Researcher: This site on a RusA family crossover junction endodeoxyribonuclease from Rothia mixes strands and loops, with greasy side chains beside charged ones. How can a nanobody cover the former while satisfying the latter? Here are the sequences.

Target: MQEVSFFVPGVPVPQGSKNAGVRNGRAFMYEANKKHKPWRKKIQDAAEQYRGAFAGETPVHIEETYVFERPPSVKPSKRPHMCVKPDLDKLERSTGDSVSAAKVWQDDSRVVSRFSQKLYEDETHLPLGAHITIREVTE

Starting nanobody: QVQLQESGGGLVQAGGSLRLSCAASGNIRSFKYMGWYRQAPGKEREFVAGIFGGTPIYADSVKGRFTISRDNAKNTVYLQMNSLKPEDTAVYYCAAFRLRLVITYWGQGTQVTVSS

Computed backbone of the complex, before any changes:
Amino acid sequence: MQEVSFFVPGVPVPQGSKNAGVRNGRAFMYEANKKHKPWRKKIQDAAEQYRGAFAGETPVHIEETYVFERPPSVKPSKRPHMCVKPDLDKLERSTGDSVSAAKVWQDDSRVVSRFSQKLYEDETHLPLGAHITIREVTE
Amino acid sequence: QVQLQESGGGLVQAGGSLRLSCAASGNIRSFKYMGWYRQAPGKEREFVAGIFGGTPIYADSVKGRFTISRDNAKNTVYLQMNSLKPEDTAVYYCAAFRLRLVITYWGQGTQVTVSS
């Protein structure tokens, strides 16, 4: 059974939404820091090491854990779960498009099952970003 | 059940080195996510270094001084700590994560003391 895993640090951005850094001041700060990349490009770059891992009609399962910083105003005792934007399904679409662009699989029609979740960092001690695992389905 | 056991702590002078080990029961490749955390007296546990989905990640305070590695044949994760400073003094904990279940497994900790 073939399986790959990778981590993409940063703030996950859903497909089709403006990210937190789109404001004029934030855009200005991005230009001052020449290392900034769009989130989808970060996923694609991290996935490119696994180009061709699931060739042809190979069916795959994907797991995606998105870890976000809890804002100080959002208390764990009152809101333990991340019931706010970005929408999980839009995060999934962004990841799928980026993995397809990296040619890790032929196209996203090969995804026969998935598991996804949004988490605040403080419950998991995981680093902020996307934790992605893709594996061949053999049954 | 998963059990993690740290070793390699001790007393060392500033500028010195230590290598921590974390031995896991079972196959640590099933844990794509393992890391090292530390807790100084009176402070909260903080992230030090981790291998998350094969990606090594370091806290800013240890970048360039600490190196995390994994030996799958020995089911062991290592933390090589170089250029140690007194502020590195803490109990160091190994952690392993089951992301899908949102479960974190912790070791019992190993003391690192850096004297000036």
């Amino acid at each position: 059974m073939q399986e790959v895993s990778f981590f993409v640090p940063g703030v996950p951005v859903p497909q089709g939404s403006k990210n937190a850094g789109v404001r004029n001041g934030r855009a200005f700060m991005y230009e001052a820091n020449k290392k900034h990349k769009p989130w989808r490009k970060k996923i694609q770059d991290a996935a490119e090491q696994y180009r061709g891992a699931f060739a042809g009609e190979t069916p795959v399962h994907i797991e995606e854990t998105y870890v976000f910083e809890r804002p100080p105003s959002v208390k764990p005792s009152k809101r333990p779960h991340m019931c706010v934007k970005p929408d999980l399904d839009k995060l999934e679409r962004s990841t799928g498009d980026s993995v397809s662009a990296a040619k890790v699989w032929q196209d996203d029609s090969r995804v026969v099952s998935r598991f996804s979740q949004k988490l605040y960092e403080d419950e998991t001690h995981l680093p902020l970003g996307a934790h992605i695992t893709i594996r061949e389905v053999t049954e | 059940q998963v059990q993690l056991q740290e070793s390699g702590g001790g007393l060392v002078q500033a500028g010195g080195s230590l290598r921590l080990s974390c031995a896991a029961s079972g196959n640590i490749r099933s844990f794509k996510y393992m890391g090292w955390y530390r807790q100084a007296p009176g402070k909260e546990r903080e992230f030090v270094a981790g291998i998350f989905g094969g990606t090594p990640i370091y806290a800013d305070s240890v970048k360039g001084r600490f190196t995390i590695s994994r030996d799958n044949a020995k089911n062991t994760v290592y933390l090589q700590m170089n250029s140690l400073k007194p502020e590195d003094t803490a109990v160091y904990y190994c952690a392993a994560f089951r992301l899908r279940l949102v479960i974190t497994y912790w070791g019992q900790g190993t003391q690192v003391t850096v004297s000036s």

Modeller: All the structures and binding effects here are predicted, not measured. Numbering runs sequentially along each chain, without an antibody scheme. Each trial changes the baseline, the best design so far.

Researcher: Does Arg100Ile, in the nanobody's CDR3, compromise recognition of the target?

Modeller: Yes, predicted recognition suffers. Arg100 forms a salt bridge with target Glu63 and rests against target Phe115. Isoleucine touches both but cannot pair with the carboxylate, which probably explains the loss.

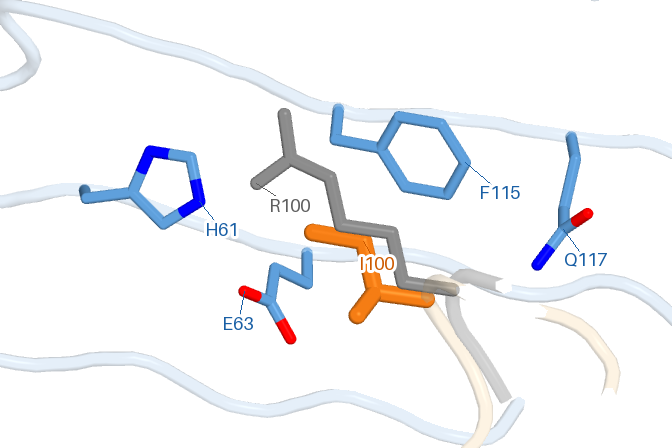
Arg100Ile near target Glu63 and Phe115, with the old side chain gray, the new one orange and target residues blue. The close-ups each come from a single predicted structure, whose polar contacts are dashed; some don't hold up in repeat predictions, and the text doesn't count them.

Researcher: I'm worried Gly54Asp, in CDR2, might wreck binding. Should I be?

Modeller: No, predicted binding hardly changes. Gly54 has no steady contact, and aspartate only grazes target Ser5, while the binder's Leu99 loses touch with target His131. Glycine stays.

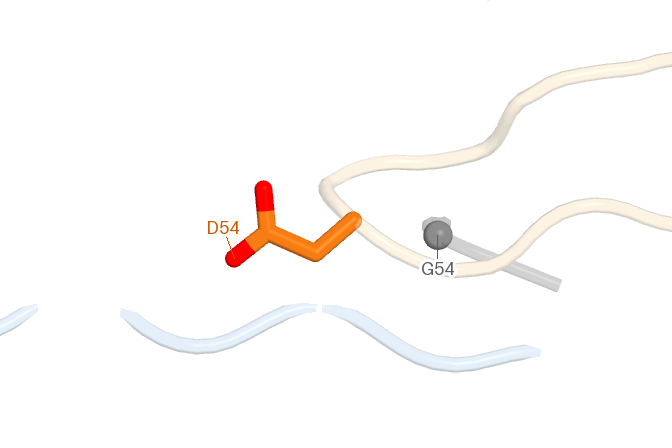
Gly54Asp, with no target residue close enough to draw.

Researcher: How does Gly53His, next door, stack up against the baseline?

Modeller: Far behind in predicted binding. Gly53 brushes target Ser5 and Phe6, whereas the histidine variant has no reliable placement. A ring may not fit so near the target strand.

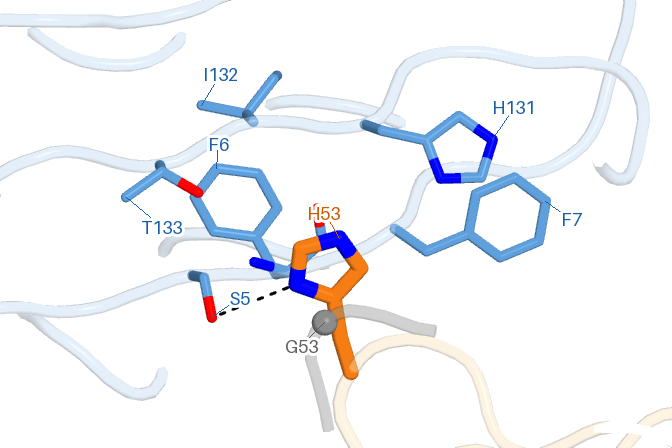
Gly53His beside target Ser5, Phe6, Phe7 and His131.

Researcher: Claim: Arg100Tyr makes a better binder than the baseline. Agree or disagree?

Modeller: Disagree; it is predicted to bind far worse. No trustworthy pose emerges. Tyrosine might suit target Phe115, but it lacks the positive charge that arginine offers target Glu63.

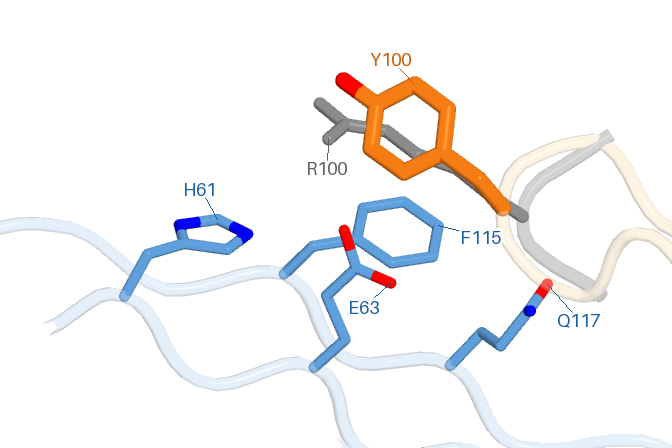
Arg100Tyr near target Glu63 and Phe115.

Researcher: Would Tyr33Leu, in CDR1, loosen the binder's hold?

Modeller: Unlikely; the modelled hold stays about the same. Tyr33 lies against target His131, while leucine only skims it, Leu126 and Pro127. The binder's Phe52 leaves target Pro127 for Ser5, Phe6 and Ile132, perhaps compensating. Tyrosine is kept.

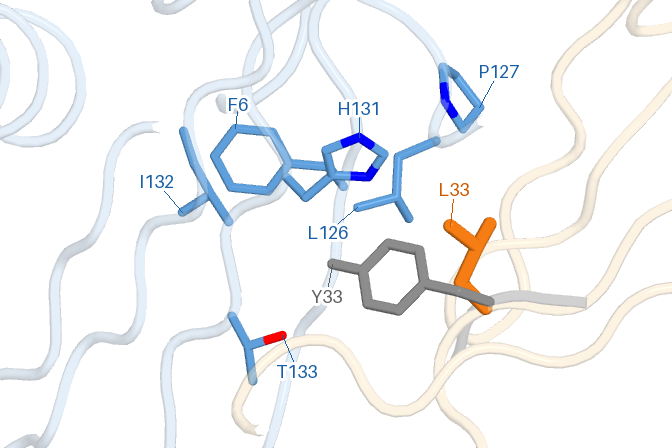
Tyr33Leu near target Leu126, Pro127 and His131.

Researcher: Does Arg100Asn compromise recognition?

Modeller: Yes, recognition is predicted to weaken, and the pose is uncertain. Asparagine is polar but short and neutral, so hydrogen-bonding ability alone seems a poor substitute for the salt bridge to target Glu63.

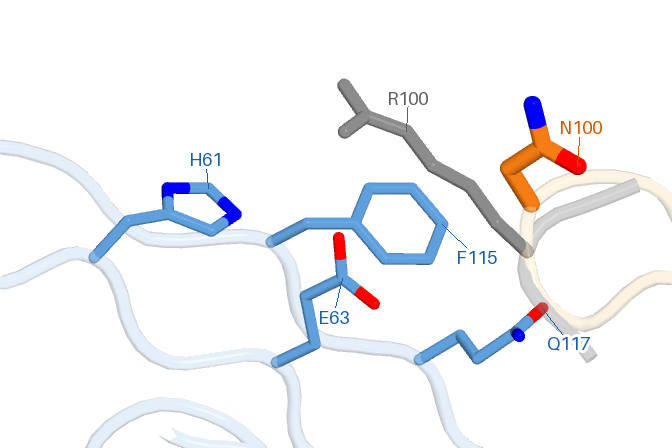
Arg100Asn near target Glu63 and Phe115.

Researcher: Should I worry that Pro56Glu, in CDR2, might wreck binding?

Modeller: No, it is predicted to enhance binding, and it joins the baseline. Neither residue touches the target steadily, but the binder's Gly54 gains a backbone-to-backbone hydrogen bond with target Ser5. Removing proline's rigid ring may let the loop settle against that strand.

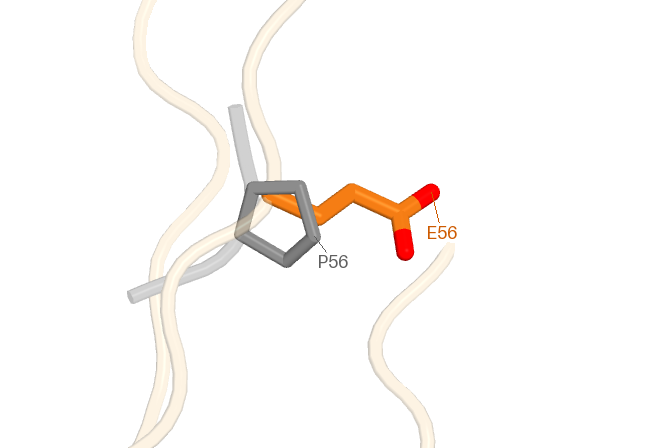
Pro56Glu, with no target residue near enough to show.

Researcher: How does Thr104Glu, in CDR3, compare with this baseline?

Modeller: Its predicted binding falls far behind. Thr104 hydrogen-bonds to the backbone of target Thr124, and the glutamate variant cannot be placed with confidence. A longer, charged side chain probably cannot reproduce that close hydroxyl contact.

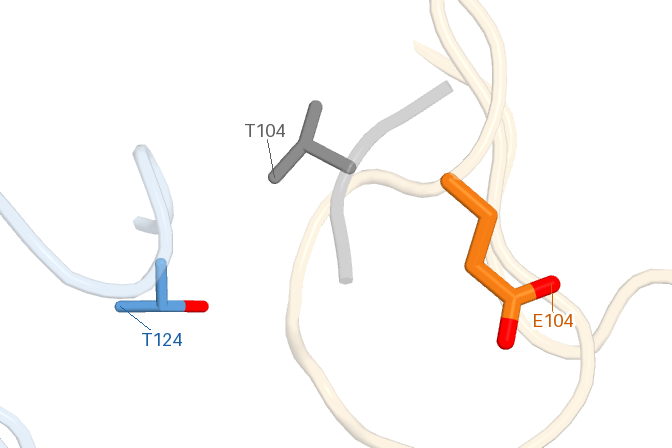
Thr104Glu beside target Thr124.

Researcher: Claim: Phe52Val, in CDR2, gives a better binder. Agree?

Modeller: Disagree; modelled binding is far worse. Phe52 covers target Phe7 and Pro127, while valine meets Ser5, Phe6 and Phe7. Despite new packing by the binder's Lys32 and Tyr33, its Gly54 and Thr55 lose their hydrogen bonds to the backbone of target Ser5 and Phe7. A short, branched residue may misalign the loop.

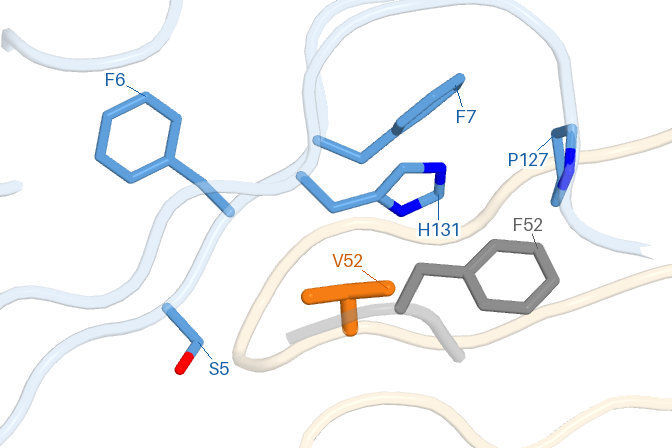
Phe52Val among target Ser5, Phe6, Phe7 and Pro127.

Researcher: Would Gly53Arg be likely to compromise the hold?

Modeller: Yes, severely, by prediction. Glycine's light touch on target Ser5 and Phe6 gives way to no dependable pose. Target Glu3 offers an opposite charge nearby, but the loop seems unable to accommodate arginine.

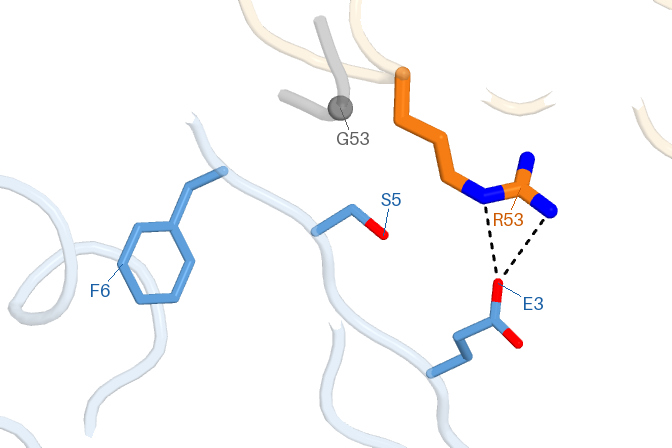
Gly53Arg near target Glu3, Ser5 and Phe6.

Researcher: Does Gly54Asp compromise recognition now that Glu56 is present?

Modeller: No, predicted recognition improves, and the baseline takes it on. Asp54 keeps glycine's backbone hydrogen bond to target Ser5, nestles against Ser5 and Tyr50, and hydrogen-bonds to Tyr50. The same replacement was neutral with Pro56, so Glu56 apparently positions the loop where aspartate can find a partner.

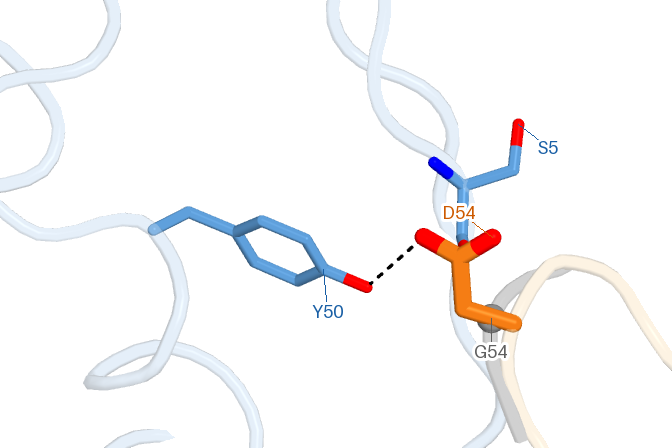
Gly54Asp beside target Ser5 and Tyr50.

Researcher: I'm worried Phe52Leu might wreck binding. Should I be?

Modeller: No, it leaves predicted binding about level. Leucine reaches target Phe7 and Pro127 just as phenylalanine does. Considering valine too, hydrophobic reach seems to matter more than aromaticity. Phe52 stays.

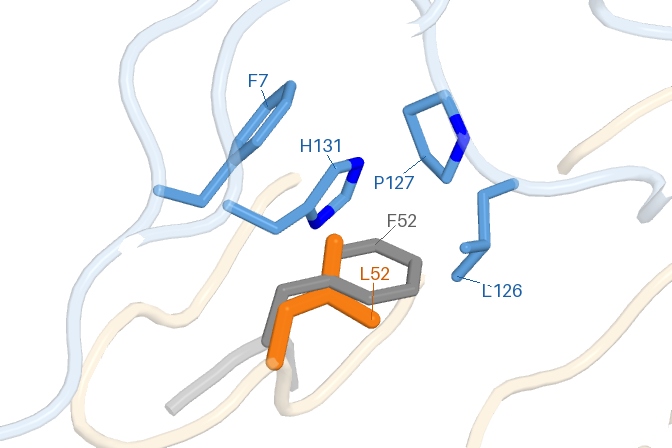
Phe52Leu near target Phe7 and Pro127.

Researcher: How does Gly53Thr stack up?

Modeller: Far behind the baseline, in the predictions. Threonine presses on target Ser5, which glycine only brushes, but the binder's Asp54 loses its hydrogen bonds to Ser5 and Tyr50, and Thr55 loses its bond to Phe7. The added contact seems to pry the loop away.

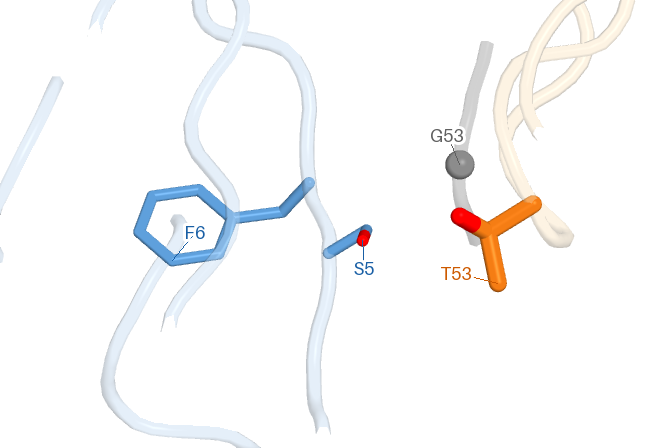
Gly53Thr beside target Ser5 and Phe6.

Researcher: Claim: Ile57Lys, in CDR2, beats the baseline. Agree or disagree?

Modeller: Disagree; it is expected to bind worse. Ile57 lies on target Phe7. Lysine instead forms a salt bridge with target Glu121 and a hydrogen bond to the His125 backbone. The pose shifts, separating the binder's Phe52 from Phe7 and its Tyr37 from His125. The new polar contacts apparently do not repay those losses.

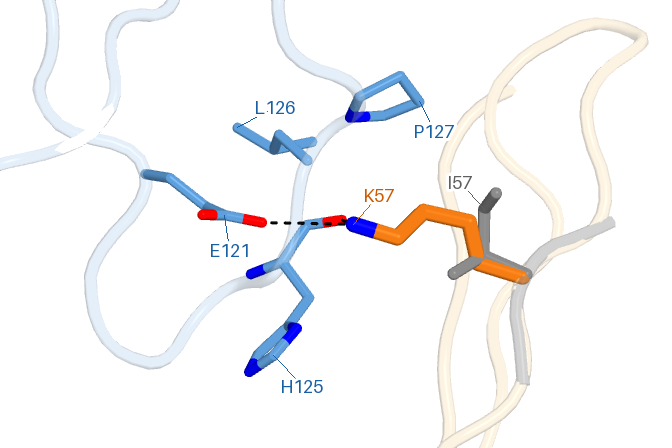
Ile57Lys near target Glu121 and His125, with the old binder laid onto the new pose.

Researcher: Would Gly53Ser loosen the hold?

Modeller: Yes, the computed hold weakens. Serine sits closer to target Ser5 and Phe6 and hydrogen-bonds to their backbone. The binder's Asp54 gains a bond to target Gln49 but loses its backbone bond to Ser5. Even a small side chain seems to disturb that pairing.

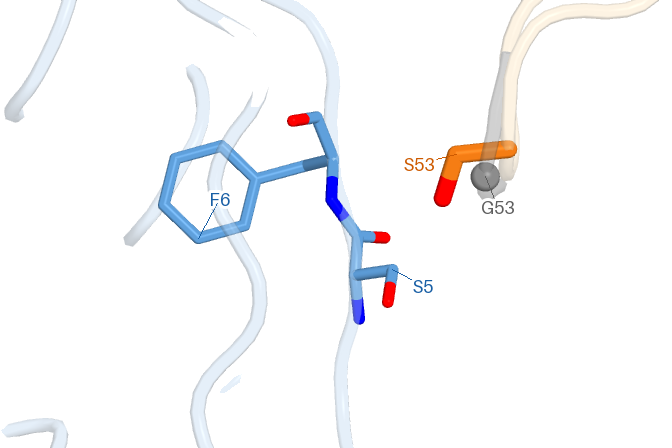
Gly53Ser beside target Ser5 and Phe6.

Researcher: Does Gly53Leu compromise recognition?

Modeller: Yes, predicted recognition declines. Leucine extends the contact across target Ser5, Phe6 and Phe7, but the pose moves. Asp54 again loses its backbone bond, and the binder's Phe52 leaves target Phe7. The penalties at 53 do not simply follow size, so glycine's backbone freedom may matter along with its smallness.

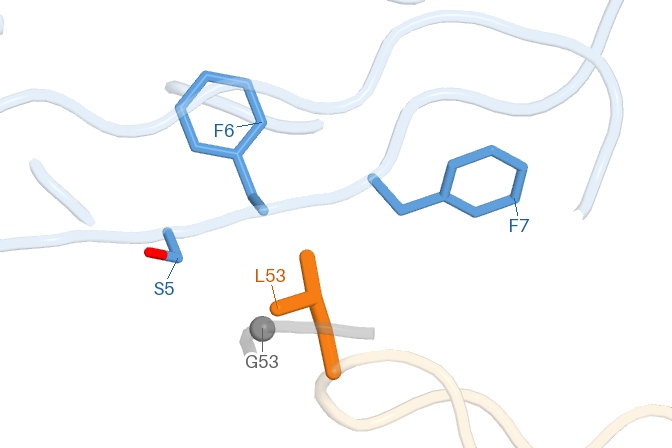
Gly53Leu against target Ser5, Phe6 and Phe7.

Researcher: Might Phe97Val, in CDR3, wreck binding?

Modeller: No, predicted binding improves greatly, making this the baseline. Phe97 touches target Leu126, while valine meets both Thr124 and Leu126. The binder's Tyr33 gains contact with target Leu126 and Pro127, and its Phe52 trades Pro127 for Ser5. Shedding the ring plausibly lets the surfaces fit more closely.

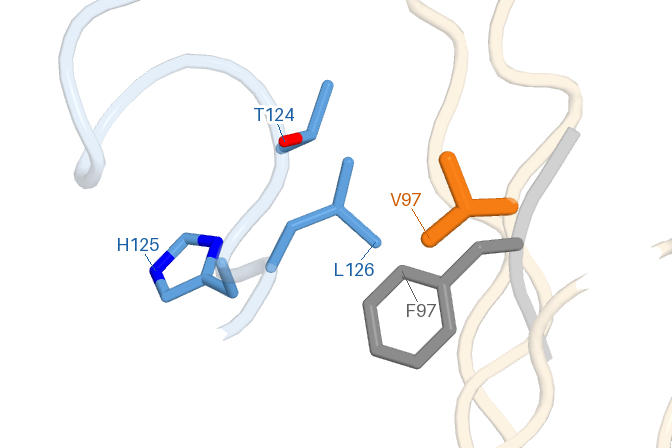
Phe97Val beside target Thr124, His125 and Leu126.

Researcher: How does Val97Ile compare with that?

Modeller: It falls behind in predicted binding, so valine stays. Isoleucine keeps target Leu126 but exchanges Thr124 for His125, which the binder's Thr104 now also touches. Phenylalanine misses Thr124 too, suggesting a space best filled by the smaller residue.

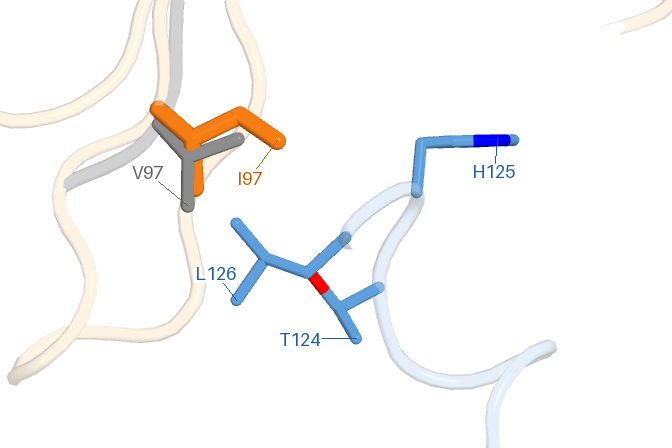
Val97Ile beside target Thr124, His125 and Leu126.

Researcher: Which design comes out best overall?

Modeller: Gly54Asp/Pro56Glu/Phe97Val, which is predicted to bind far better than the start, with a confidently modelled interface.

Final nanobody: QVQLQESGGGLVQAGGSLRLSCAASGNIRSFKYMGWYRQAPGKEREFVAGIFGDTEIYADSVKGRFTISRDNAKNTVYLQMNSLKPEDTAVYYCAAVRLRLVITYWGQGTQVTVSS

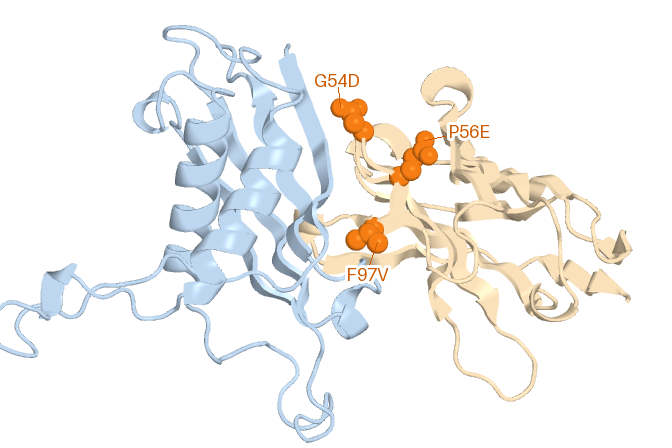
The final complex, with the target pale blue, the binder pale orange and side chains that differ from the start as orange spheres.

Researcher: So what does this target want from a binder?

Modeller: The predictions favor a CDR2 that hydrogen-bonds to the target backbone at Ser5 and Phe7. That means glycine at binder position 53, glutamate over proline at 56 and, in that setting, Asp54 reaching target Tyr50. Around target Phe7 they favor hydrophobic cover, with phenylalanine or leucine at 52 and isoleucine at 57.

In CDR3 they favor a compact valine at 97 against target Thr124 and Leu126, threonine at 104 for the Thr124 backbone, and arginine at 100 for Glu63. Binder position 33 tolerates tyrosine or leucine. The binder's Lys32 also pairs with target Glu3, its Tyr37 and Trp106 meet His125, and its Leu99 bonds to Gln117, though no trial tests these.

The predictions argue against every side chain tried at 53, valine at 52, lysine at 57, glutamate at 104, extra bulk at 97 and losing the charge at 100. They also suggest that a new contact is a poor bargain when it displaces CDR2 from the target strand.